Student: The target is a protein called Toxin: MDEFEFDEAKSQANLDKHGINFVAAQGLWKDPCLLEIRAKSEGEPRFLLIGKIGEKHWSAVVTYREACIRLISVRRSRKKEIELYES

The starting antibody Fv is: VH: QVQLVQSGAEVKKPGSSVKVSCKASGYNVYDYVISWVRQAPGQGLEYLGIILAEMGLDNYNEKFKGRVTITADKSTSTAYMELSSLRSEDTAVYYCARTVLDDSNGGKYSEVWGQGTMVTVSS VL: DVVMTQSPLSLPVTLGQPASISCRSSQSFWNMDGEILLYWFQQRPGQSPRRLIYKVSNRFSGVPDRFSGSGSGTDFTLKISRVEAEDVGVYYCMQMYDVERTFGQGTKLEIK

In silico complex, binder last:
Amino acid sequence: MDEFEFDEAKSQANLDKHGINFVAAQGLWKDPCLLEIRAKSEGEPRFLLIGKIGEKHWSAVVTYREACIRLISVRRSRKKEIELYES
Amino acid sequence: QVQLVQSGAEVKKPGSSVKVSCKASGYNVYDYVISWVRQAPGQGLEYLGIILAEMGLDNYNEKFKGRVTITADKSTSTAYMELSSLRSEDTAVYYCARTVLDDSNGGKYSEVWGQGTMVTVSS
Amino acid sequence: DVVMTQSPLSLPVTLGQPASISCRSSQSFWNMDGEILLYWFQQRPGQSPRRLIYKVSNRFSGVPDRFSGSGSGTDFTLKISRVEAEDVGVYYCMQMYDVERTFGQGTKLEIK
């Protein structure tokens, strides 16, 4: 069972900038082919998740805190991220 | 036609490590999705891991948990797969491959493979 | 764990005749677009593998159109409409889900 947390102001900013808020982005976790990769980061570990919502590929940056998934950013996947997901 | 050239065959003792290289002429492997698989003699294929080094992204087969490291060096245009704590069951041919979605061909994938590197682990 | 099972394991075929290779998955995984990340590989004797088919039915660049893939759910098929001498080799299916990639055991195609 996935529990999510996020900054509401950042969720709205993400909607304005990338066309998706962090509520809608939770749909990525319904993709059984969702790819999780540890991203380079200093300090708290971050992860890049690449998956589909409908026909579109999205890339989400998250971190894990206790029992929660913290959404940091979500955007349309870049071509090379799609290649990674489908390779 | 772009090819991937891998390092030569190696004979290793159990407990040691091996580092296989994979290099292209004509492009920098650092900029592309590079995957690694292996094939034990007389057996099928087994996935090891995948890297997209320019974005700092990699993923590994959980079976190898902590024993496999895949890297790429931008300055030498070379990808590497290192497998540590070698066991006799790691005897296999190790392959690298580059996979690209080719926009110019109606969005079909293309892929090129290295020639393979035989790694023999024997006591 | 997902198991990919191929049949037959050995497939002798007369030149110019069709060939059919089956692959069955112990589980089925669909992405949100209803796609199955199911692939077919070919390995000619003494050569590196190459991918023929991605996402069940799409040919990789440079793969002849005599190769076709089909299937759904847990059952998948690779067909060669007319076998040529260069088609000798071992064929593998592979399904990708989560971070796992699982290969079938292989089907050896031979000219009889």
């Amino acid at each position: 069972m996935d529990e999510f947390e996020f900054d509401e102001a950042k969720s709205q900013a993400n909607l304005d900038k990338h066309g998706i808020n962090f509520v809608a982005a939770q749909g990525l976790w319904k993709d059984p082919c969702l790819l999780e990769i540890r991203a380079k980061s200093e300090g708290e570990p971050r992860f890049l998740l690449i998956g589909k919502i409908g026909e579109k590929h999205w890339s989400a940056v998250v971190t894990y805190r206790e029992a929660c998934i913290r959404l940091i950013s979500v955007r349309r996947s870049r071509k090379k991220e799609i290649e990674l997901y489908e390779s | 036609q772009v090819q991937l050239v891998q390092s030569g065959a190696e004979v290793k003792k159990p407990g040691s490590s091996v580092k296989v290289s994979c290099k292209a002429s004509g492009y920098n492997v650092y900029d592309y999705v590079i995957s690694w698989v292996r094939q034990a003699p007389g057996q099928g294929l087994e996935y090891l891991g995948i890297i997209l080094a320019e974005m700092g992204l990699d993923n590994y087969n959980e079976k190898f948990k902590g024993r496999v490291t895949i890297t790429a060096d931008k300055s030498t245009s070379t990808a590497y797969m290192e497998l540590s704590s070698l066991r006799s069951e790691d005897t296999a041919v190790y392959y690298c491959a580059r996979t690209v979605l080719d926009d110019s061909n109606g969005g079909k994938y293309s892929e090129v493979w290295g020639q393979g590197t035989m790694v023999t682990v024997s006591s | 764990d997902v198991v990919m099972t191929q049949s037959p394991l050995s497939l002798p075929v007369t030149l110019g005749q069709p060939a059919s290779i089956s692959c069955r998955s112990s589980q089925s995984f669909w992405n949100m677009d209803g796609e199955i990340l199911l692939y077919w590989f070919q390995q000619r004797p003494g050569q590196s593998p190459r991918r023929l088919i991605y996402k069940v039915s799409n040919r990789f660049s440079g793969v002849p159109d005599r190769f076709s893939g089909s299937g759904s759910g847990t059952d998948f098929t690779l067909k060669i409409s007319r076998v040529e001498a260069e088609d000798v080799g071992v064929y593998y299916c592979m399904q990708m889900y989560d971070v796992e990639r699982t290969f079938g055991q292989g089907t050896k195609l031979e000219i009889k």

Tutor: None of these binders has been made or tested; their structures and binding effects are all predictions.

Student: Numbering each chain sequentially, does glutamine in place of heavy-chain Ile50 make a weaker binder?

Tutor: Yes, it is predicted to be weaker. Isoleucine rests against the target's Leu84 and Ser87, whereas the glutamine design cannot be placed reliably. A polar amide probably suits that leucine poorly. The starting design remains the parent, the best so far, on which the next edit is made.

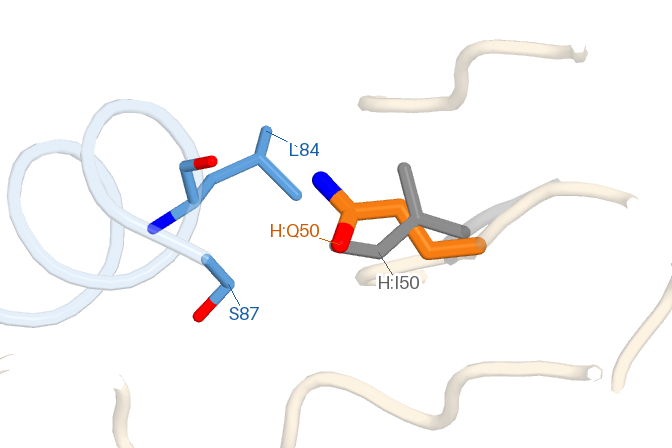
Glutamine in place of heavy-chain Ile50, overlaid on the parent's pose, with the old side chain gray, the new one orange and target Leu84 and Ser87 blue. Each close-up shows one of several predicted models, with close polar atoms joined by dashes; the text counts only contacts that most of the models share.

Student: Does asparagine in place of light-chain Val99 hurt or help?

Tutor: It helps predicted binding greatly. Valine, in CDR-L3, only grazes the target's Leu35 and Glu36. Asparagine hydrogen-bonds to that glutamate's backbone, which valine's side chain cannot do, and this probably anchors the loop to the target's strand. Light-chain Asn31 also gains a hydrogen bond to target Tyr85. This design becomes the parent.

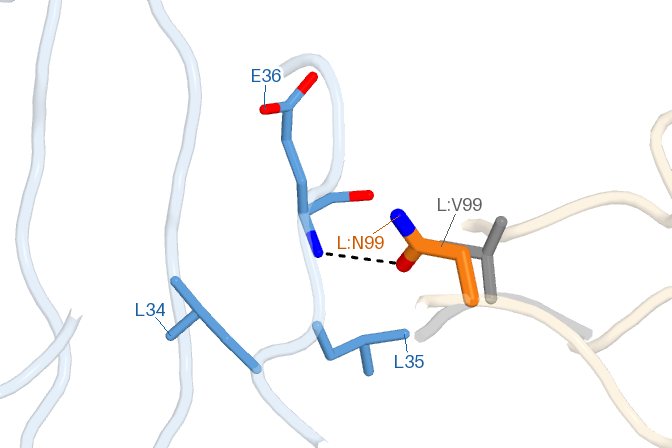
Asparagine in place of light-chain Val99, beside target Leu34, Leu35 and Glu36.

Student: What happens with asparagine in place of heavy-chain Tyr109?

Tutor: Predicted binding deteriorates sharply. The CDR-H3 tyrosine lies against Glu83 and Glu86 on a target helix and hydrogen-bonds to the latter. Asparagine, apparently too short, makes no lasting contact, and the salt bridge from heavy-chain Asp103 to target Lys79 disappears too. Tyrosine stays.

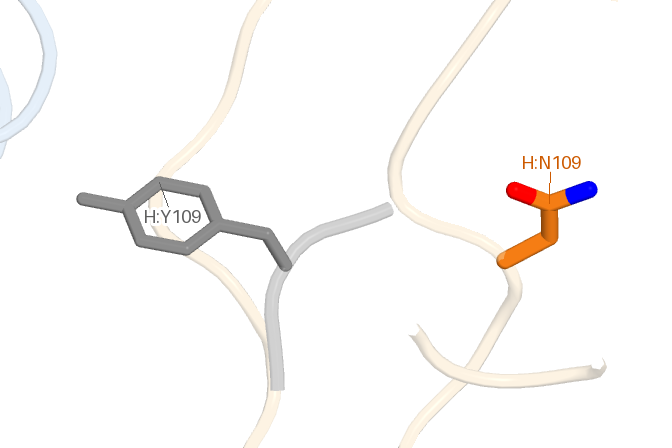
Asparagine in place of heavy-chain Tyr109, with the parent overlaid on the new pose.

Student: What's the verdict on glutamate in place of heavy-chain Ile50, with lysine in place of light-chain Phe29?

Tutor: Unfavourable, with much weaker binding expected, so neither is kept. In the parent, the isoleucine meets target Leu84 and Ser87, and the phenylalanine meets target Pro32. No dependable pose emerges for this design. Charges at two packing sites are plausibly costly, but the blame cannot be divided.

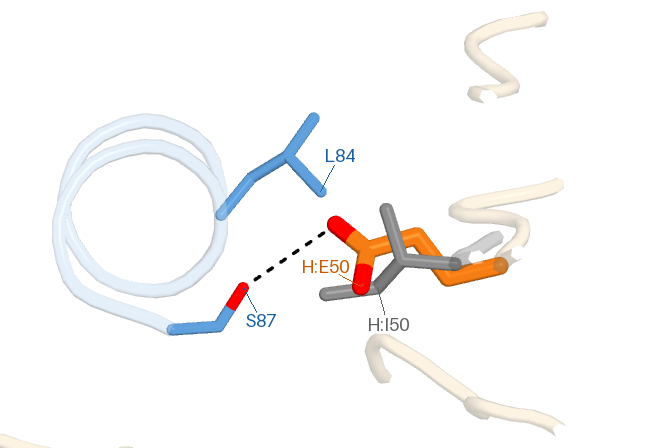
Glutamate in place of heavy-chain Ile50, with target Leu84 and Ser87.

Student: Is tryptophan in place of light-chain Met96 bad news for binding?

Tutor: No, the prediction is about level. Methionine, in CDR-L3, touches the target's Glu86 and Ser87. Tryptophan instead lies against target Cys33 and Leu35 and hydrogen-bonds to the cysteine's backbone. Meanwhile light-chain Asn31 loses its hold on target Cys33 and Tyr85, so gains and losses may cancel. The parent is unchanged.

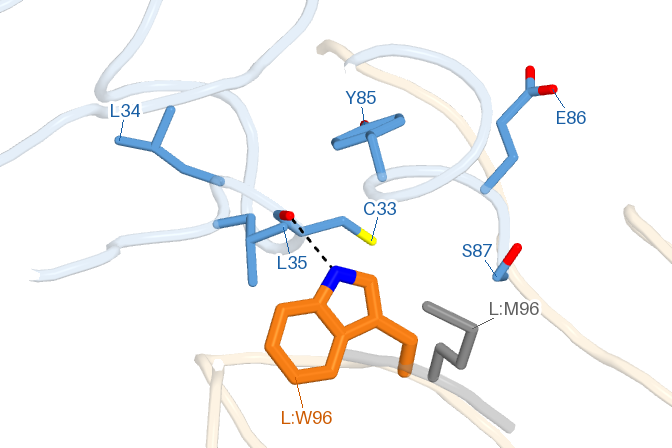
Tryptophan in place of light-chain Met96, among target Cys33, Leu35, Tyr85, Glu86 and Ser87.

Student: Would you label histidine in place of light-chain Lys55 a gain, a loss or neutral?

Tutor: A large predicted loss. The CDR-L2 lysine forms a salt bridge with target Glu86. Histidine still touches and hydrogen-bonds to that glutamate, but is mostly uncharged, which suggests that the positive charge matters. Lysine stays.

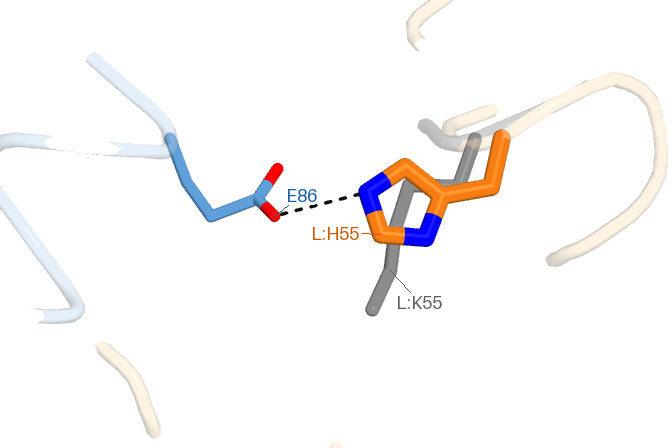
Histidine in place of light-chain Lys55, beside target Glu86.

Student: Do asparagine in place of heavy-chain Asp58 and alanine in place of light-chain Arg101 make a weaker binder?

Tutor: Yes, far weaker by prediction, and both are dropped. In the parent, the aspartate only brushes target Ile37 and Lys40, and the arginine only brushes target Leu84 and Ser87. The new design has no trustworthy pose, and such faint contacts do not explain so large a fall.

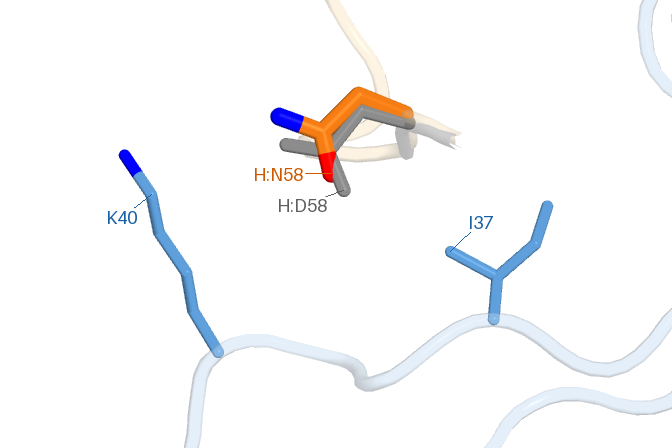
Asparagine in place of heavy-chain Asp58, with target Ile37 and Lys40.

Student: Tell me whether lysine in place of heavy-chain Tyr109 hurts or helps.

Tutor: It hurts modelled binding badly. Lysine forms a salt bridge with target Glu86 and hydrogen-bonds to its backbone, but gives up tyrosine's packing against target Glu83. Light-chain Arg51 also loses its bond to the backbone of target Ser87. Since asparagine fares badly too, the broad ring probably matters, and the parent keeps it.

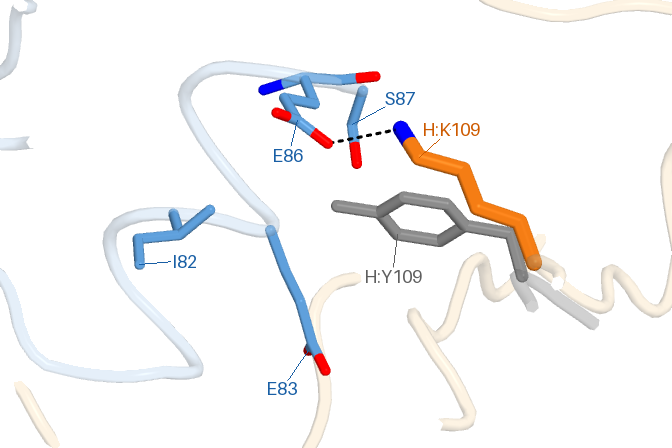
Lysine in place of heavy-chain Tyr109, near target Ile82, Glu83, Glu86 and Ser87.

Student: What happens when the binder carries phenylalanine in place of heavy-chain Ile50?

Tutor: Binding is expected to stay about level. The ring keeps isoleucine's contact with target Leu84 and trades target Ser87 for Ile37. Set beside glutamine, this suggests that hydrophobic character counts for more than exact shape at this CDR-H2 position. Isoleucine stays.

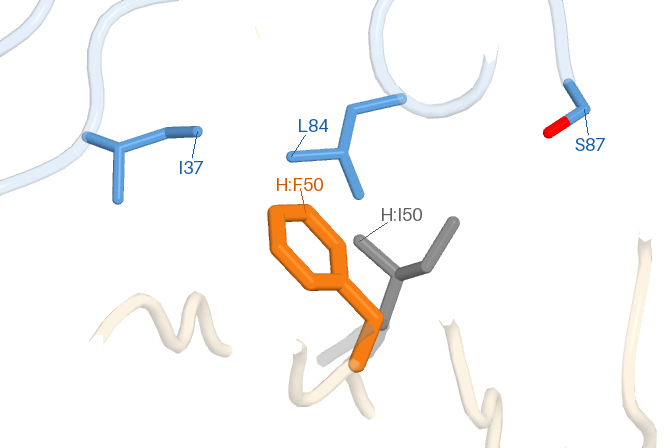
Phenylalanine in place of heavy-chain Ile50, with target Ile37, Leu84 and Ser87.

Student: What's the verdict on glutamine in place of heavy-chain Val33?

Tutor: Unfavourable, with weaker computed binding. Valine, in CDR-H1, sits against target Glu83 and Leu84. Glutamine still touches the leucine and adds hydrogen bonds to target Ser87 and the Glu83 backbone. However, heavy-chain Ile50, Leu57 and Thr99 each lose a packing contact, which may outweigh the new bonds. Valine stays.

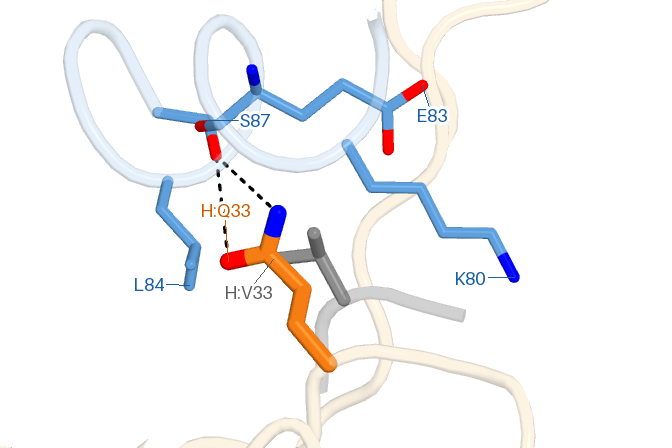
Glutamine in place of heavy-chain Val33, near target Lys80, Glu83, Leu84 and Ser87.

Student: Is tryptophan in place of heavy-chain Leu57, with glutamine in place of light-chain Asp33, bad news?

Tutor: Yes, predicted binding suffers. Tryptophan keeps leucine's contacts with target Ile37 and Leu84 and bonds to the backbone of target Glu36, but loses target Leu48. Glutamine removes aspartate's likely repulsion with target Glu55, but also its salt bridge to target Lys52. Either edit could be responsible, and neither is kept.

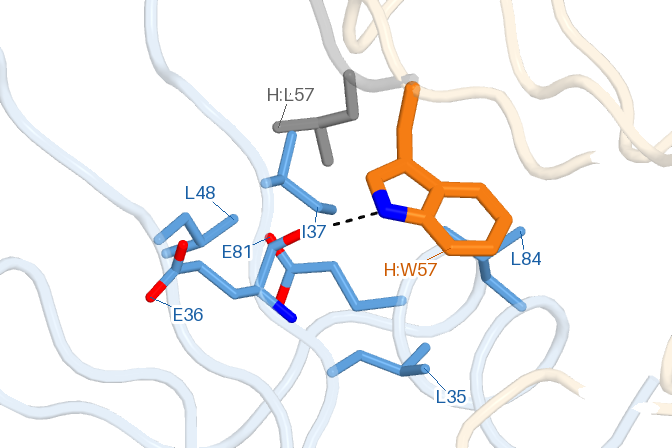
Tryptophan in place of heavy-chain Leu57, among target Glu36, Ile37, Leu48 and Leu84.

Student: Gain, loss or neutral for serine in place of light-chain Met32, with glycine in place of light-chain Asp98?

Tutor: A predicted gain. Methionine, in CDR-L1, lies against target Lys30, Asp31 and Lys52. The smaller serine touches target Lys52 and Ile53 and hydrogen-bonds to that lysine's backbone. Glycine loses aspartate's backbone bond to target Pro32 and only skims that stretch. A closer fit or a more flexible loop might help, but neither edit is seen alone. Both enter the new parent.

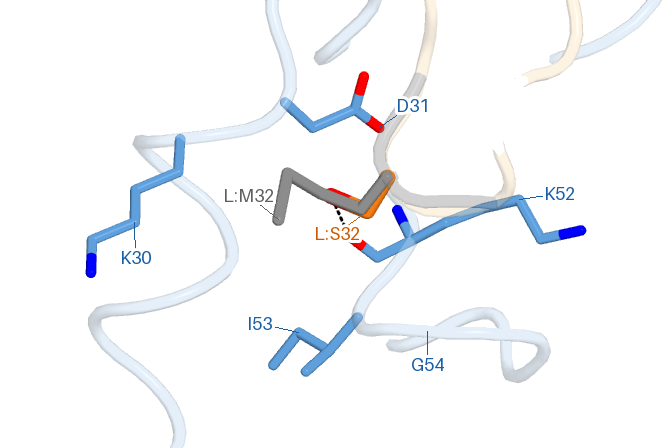
Serine in place of light-chain Met32, near target Lys30, Asp31, Lys52 and Ile53.

Student: Does arginine in place of light-chain Met96 make a weaker binder?

Tutor: No, the prediction is a stronger one. Arginine leaves methionine's contacts with target Glu86 and Ser87 to lie along target Cys33, Leu35 and Tyr85, hydrogen-bonding to the backbones of both the cysteine and the tyrosine. Light-chain Asn31 and Ser32 each lose a hydrogen bond. Tryptophan, in an earlier parent, reaches the same cysteine and leucine without benefit, so bridging to the tyrosine may be the difference. This design becomes the parent.

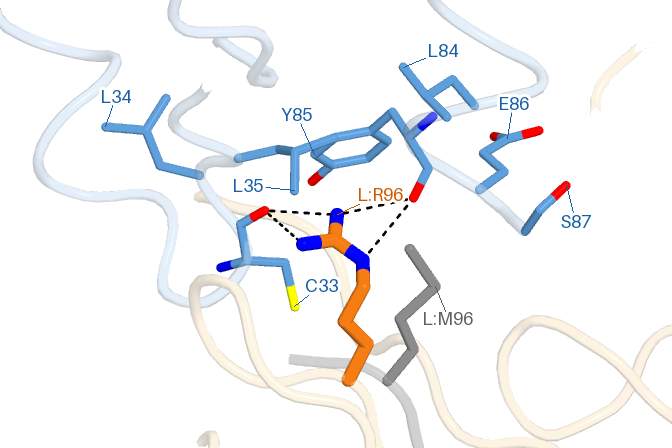
Arginine in place of light-chain Met96, among target Cys33, Leu35, Tyr85, Glu86 and Ser87.

Student: What happens with tryptophan in place of heavy-chain Ile50 and phenylalanine in place of heavy-chain Leu57?

Tutor: Modelled binding stays roughly level. Tryptophan keeps target Leu84 and exchanges target Ser87 for Ile37, while phenylalanine preserves leucine's contacts with target Ile37, Leu48 and Leu84. Heavy-chain Glu54 loses its salt bridge to target Lys80. The hydrophobic patch seems to accept this bulkier pair without rewarding it, so the parent stands.

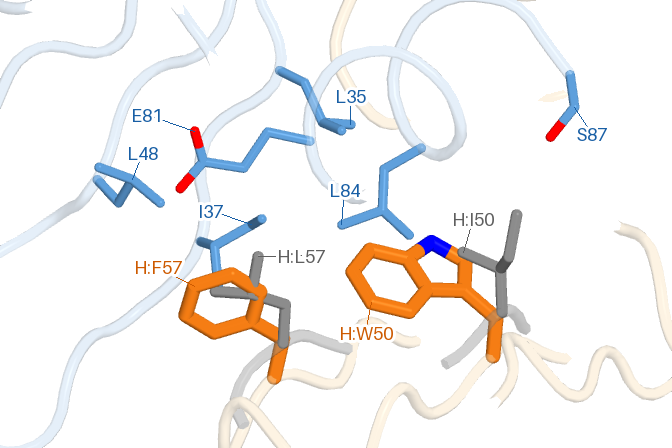
Phenylalanine in place of heavy-chain Leu57 and tryptophan in place of heavy-chain Ile50, with target Ile37, Leu48, Leu84 and Ser87.

Student: What's the verdict on histidine in place of both heavy-chain Leu101 and light-chain Tyr39?

Tutor: Neutral, with little change in expected binding. The heavy-chain histidine keeps leucine's backbone hydrogen bonds to target Lys79 and Glu83. The light-chain histidine keeps tyrosine's bond to the backbone of target Glu86, though not its packing. Those preserved bonds may explain the tolerance, even as heavy-chain Asp103 loses its salt bridge. Neither edit is carried forward.

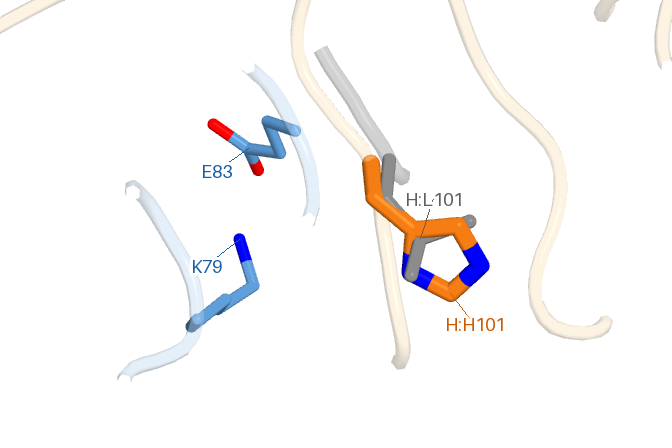
Histidine in place of heavy-chain Leu101, beside target Lys79 and Glu83.

Student: Which design is best overall?

Tutor: The one with light-chain Ser32, Arg96, Gly98 and Asn99. It is predicted to bind far better than the start, with a confidently modelled interface in which the glycine recovers the backbone bond to target Pro32. Its sequence is: VH: QVQLVQSGAEVKKPGSSVKVSCKASGYNVYDYVISWVRQAPGQGLEYLGIILAEMGLDNYNEKFKGRVTITADKSTSTAYMELSSLRSEDTAVYYCARTVLDDSNGGKYSEVWGQGTMVTVSS VL: DVVMTQSPLSLPVTLGQPASISCRSSQSFWNSDGEILLYWFQQRPGQSPRRLIYKVSNRFSGVPDRFSGSGSGTDFTLKISRVEAEDVGVYYCMQRYGNERTFGQGTKLEIK

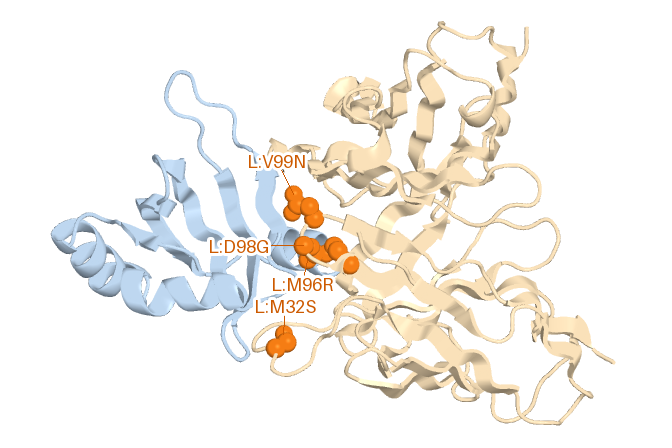
The whole final complex, with the target pale blue, the binder pale orange and side chains that differ from the start as orange spheres.

Student: So what does this target want from a binder?

Tutor: The predictions favour side chains that hydrogen-bond to its backbone from CDR-L3: light-chain Asn99 to target Glu36, and light-chain Arg96 to target Cys33 and Tyr85. The small light-chain Ser32 and Gly98 are favoured as a pair. Around target Glu86, the preference is for the ring of heavy-chain Tyr109 and the charge of light-chain Lys55. Around target Leu84, it is for hydrophobic side chains at heavy-chain positions 33, 50 and 57, with no clear reward for aromatic bulk at the latter two.

They argue against putting polar side chains at heavy-chain 33 or 50, and against giving up that ring or that charge, even when the replacement offers a new hydrogen bond or salt bridge.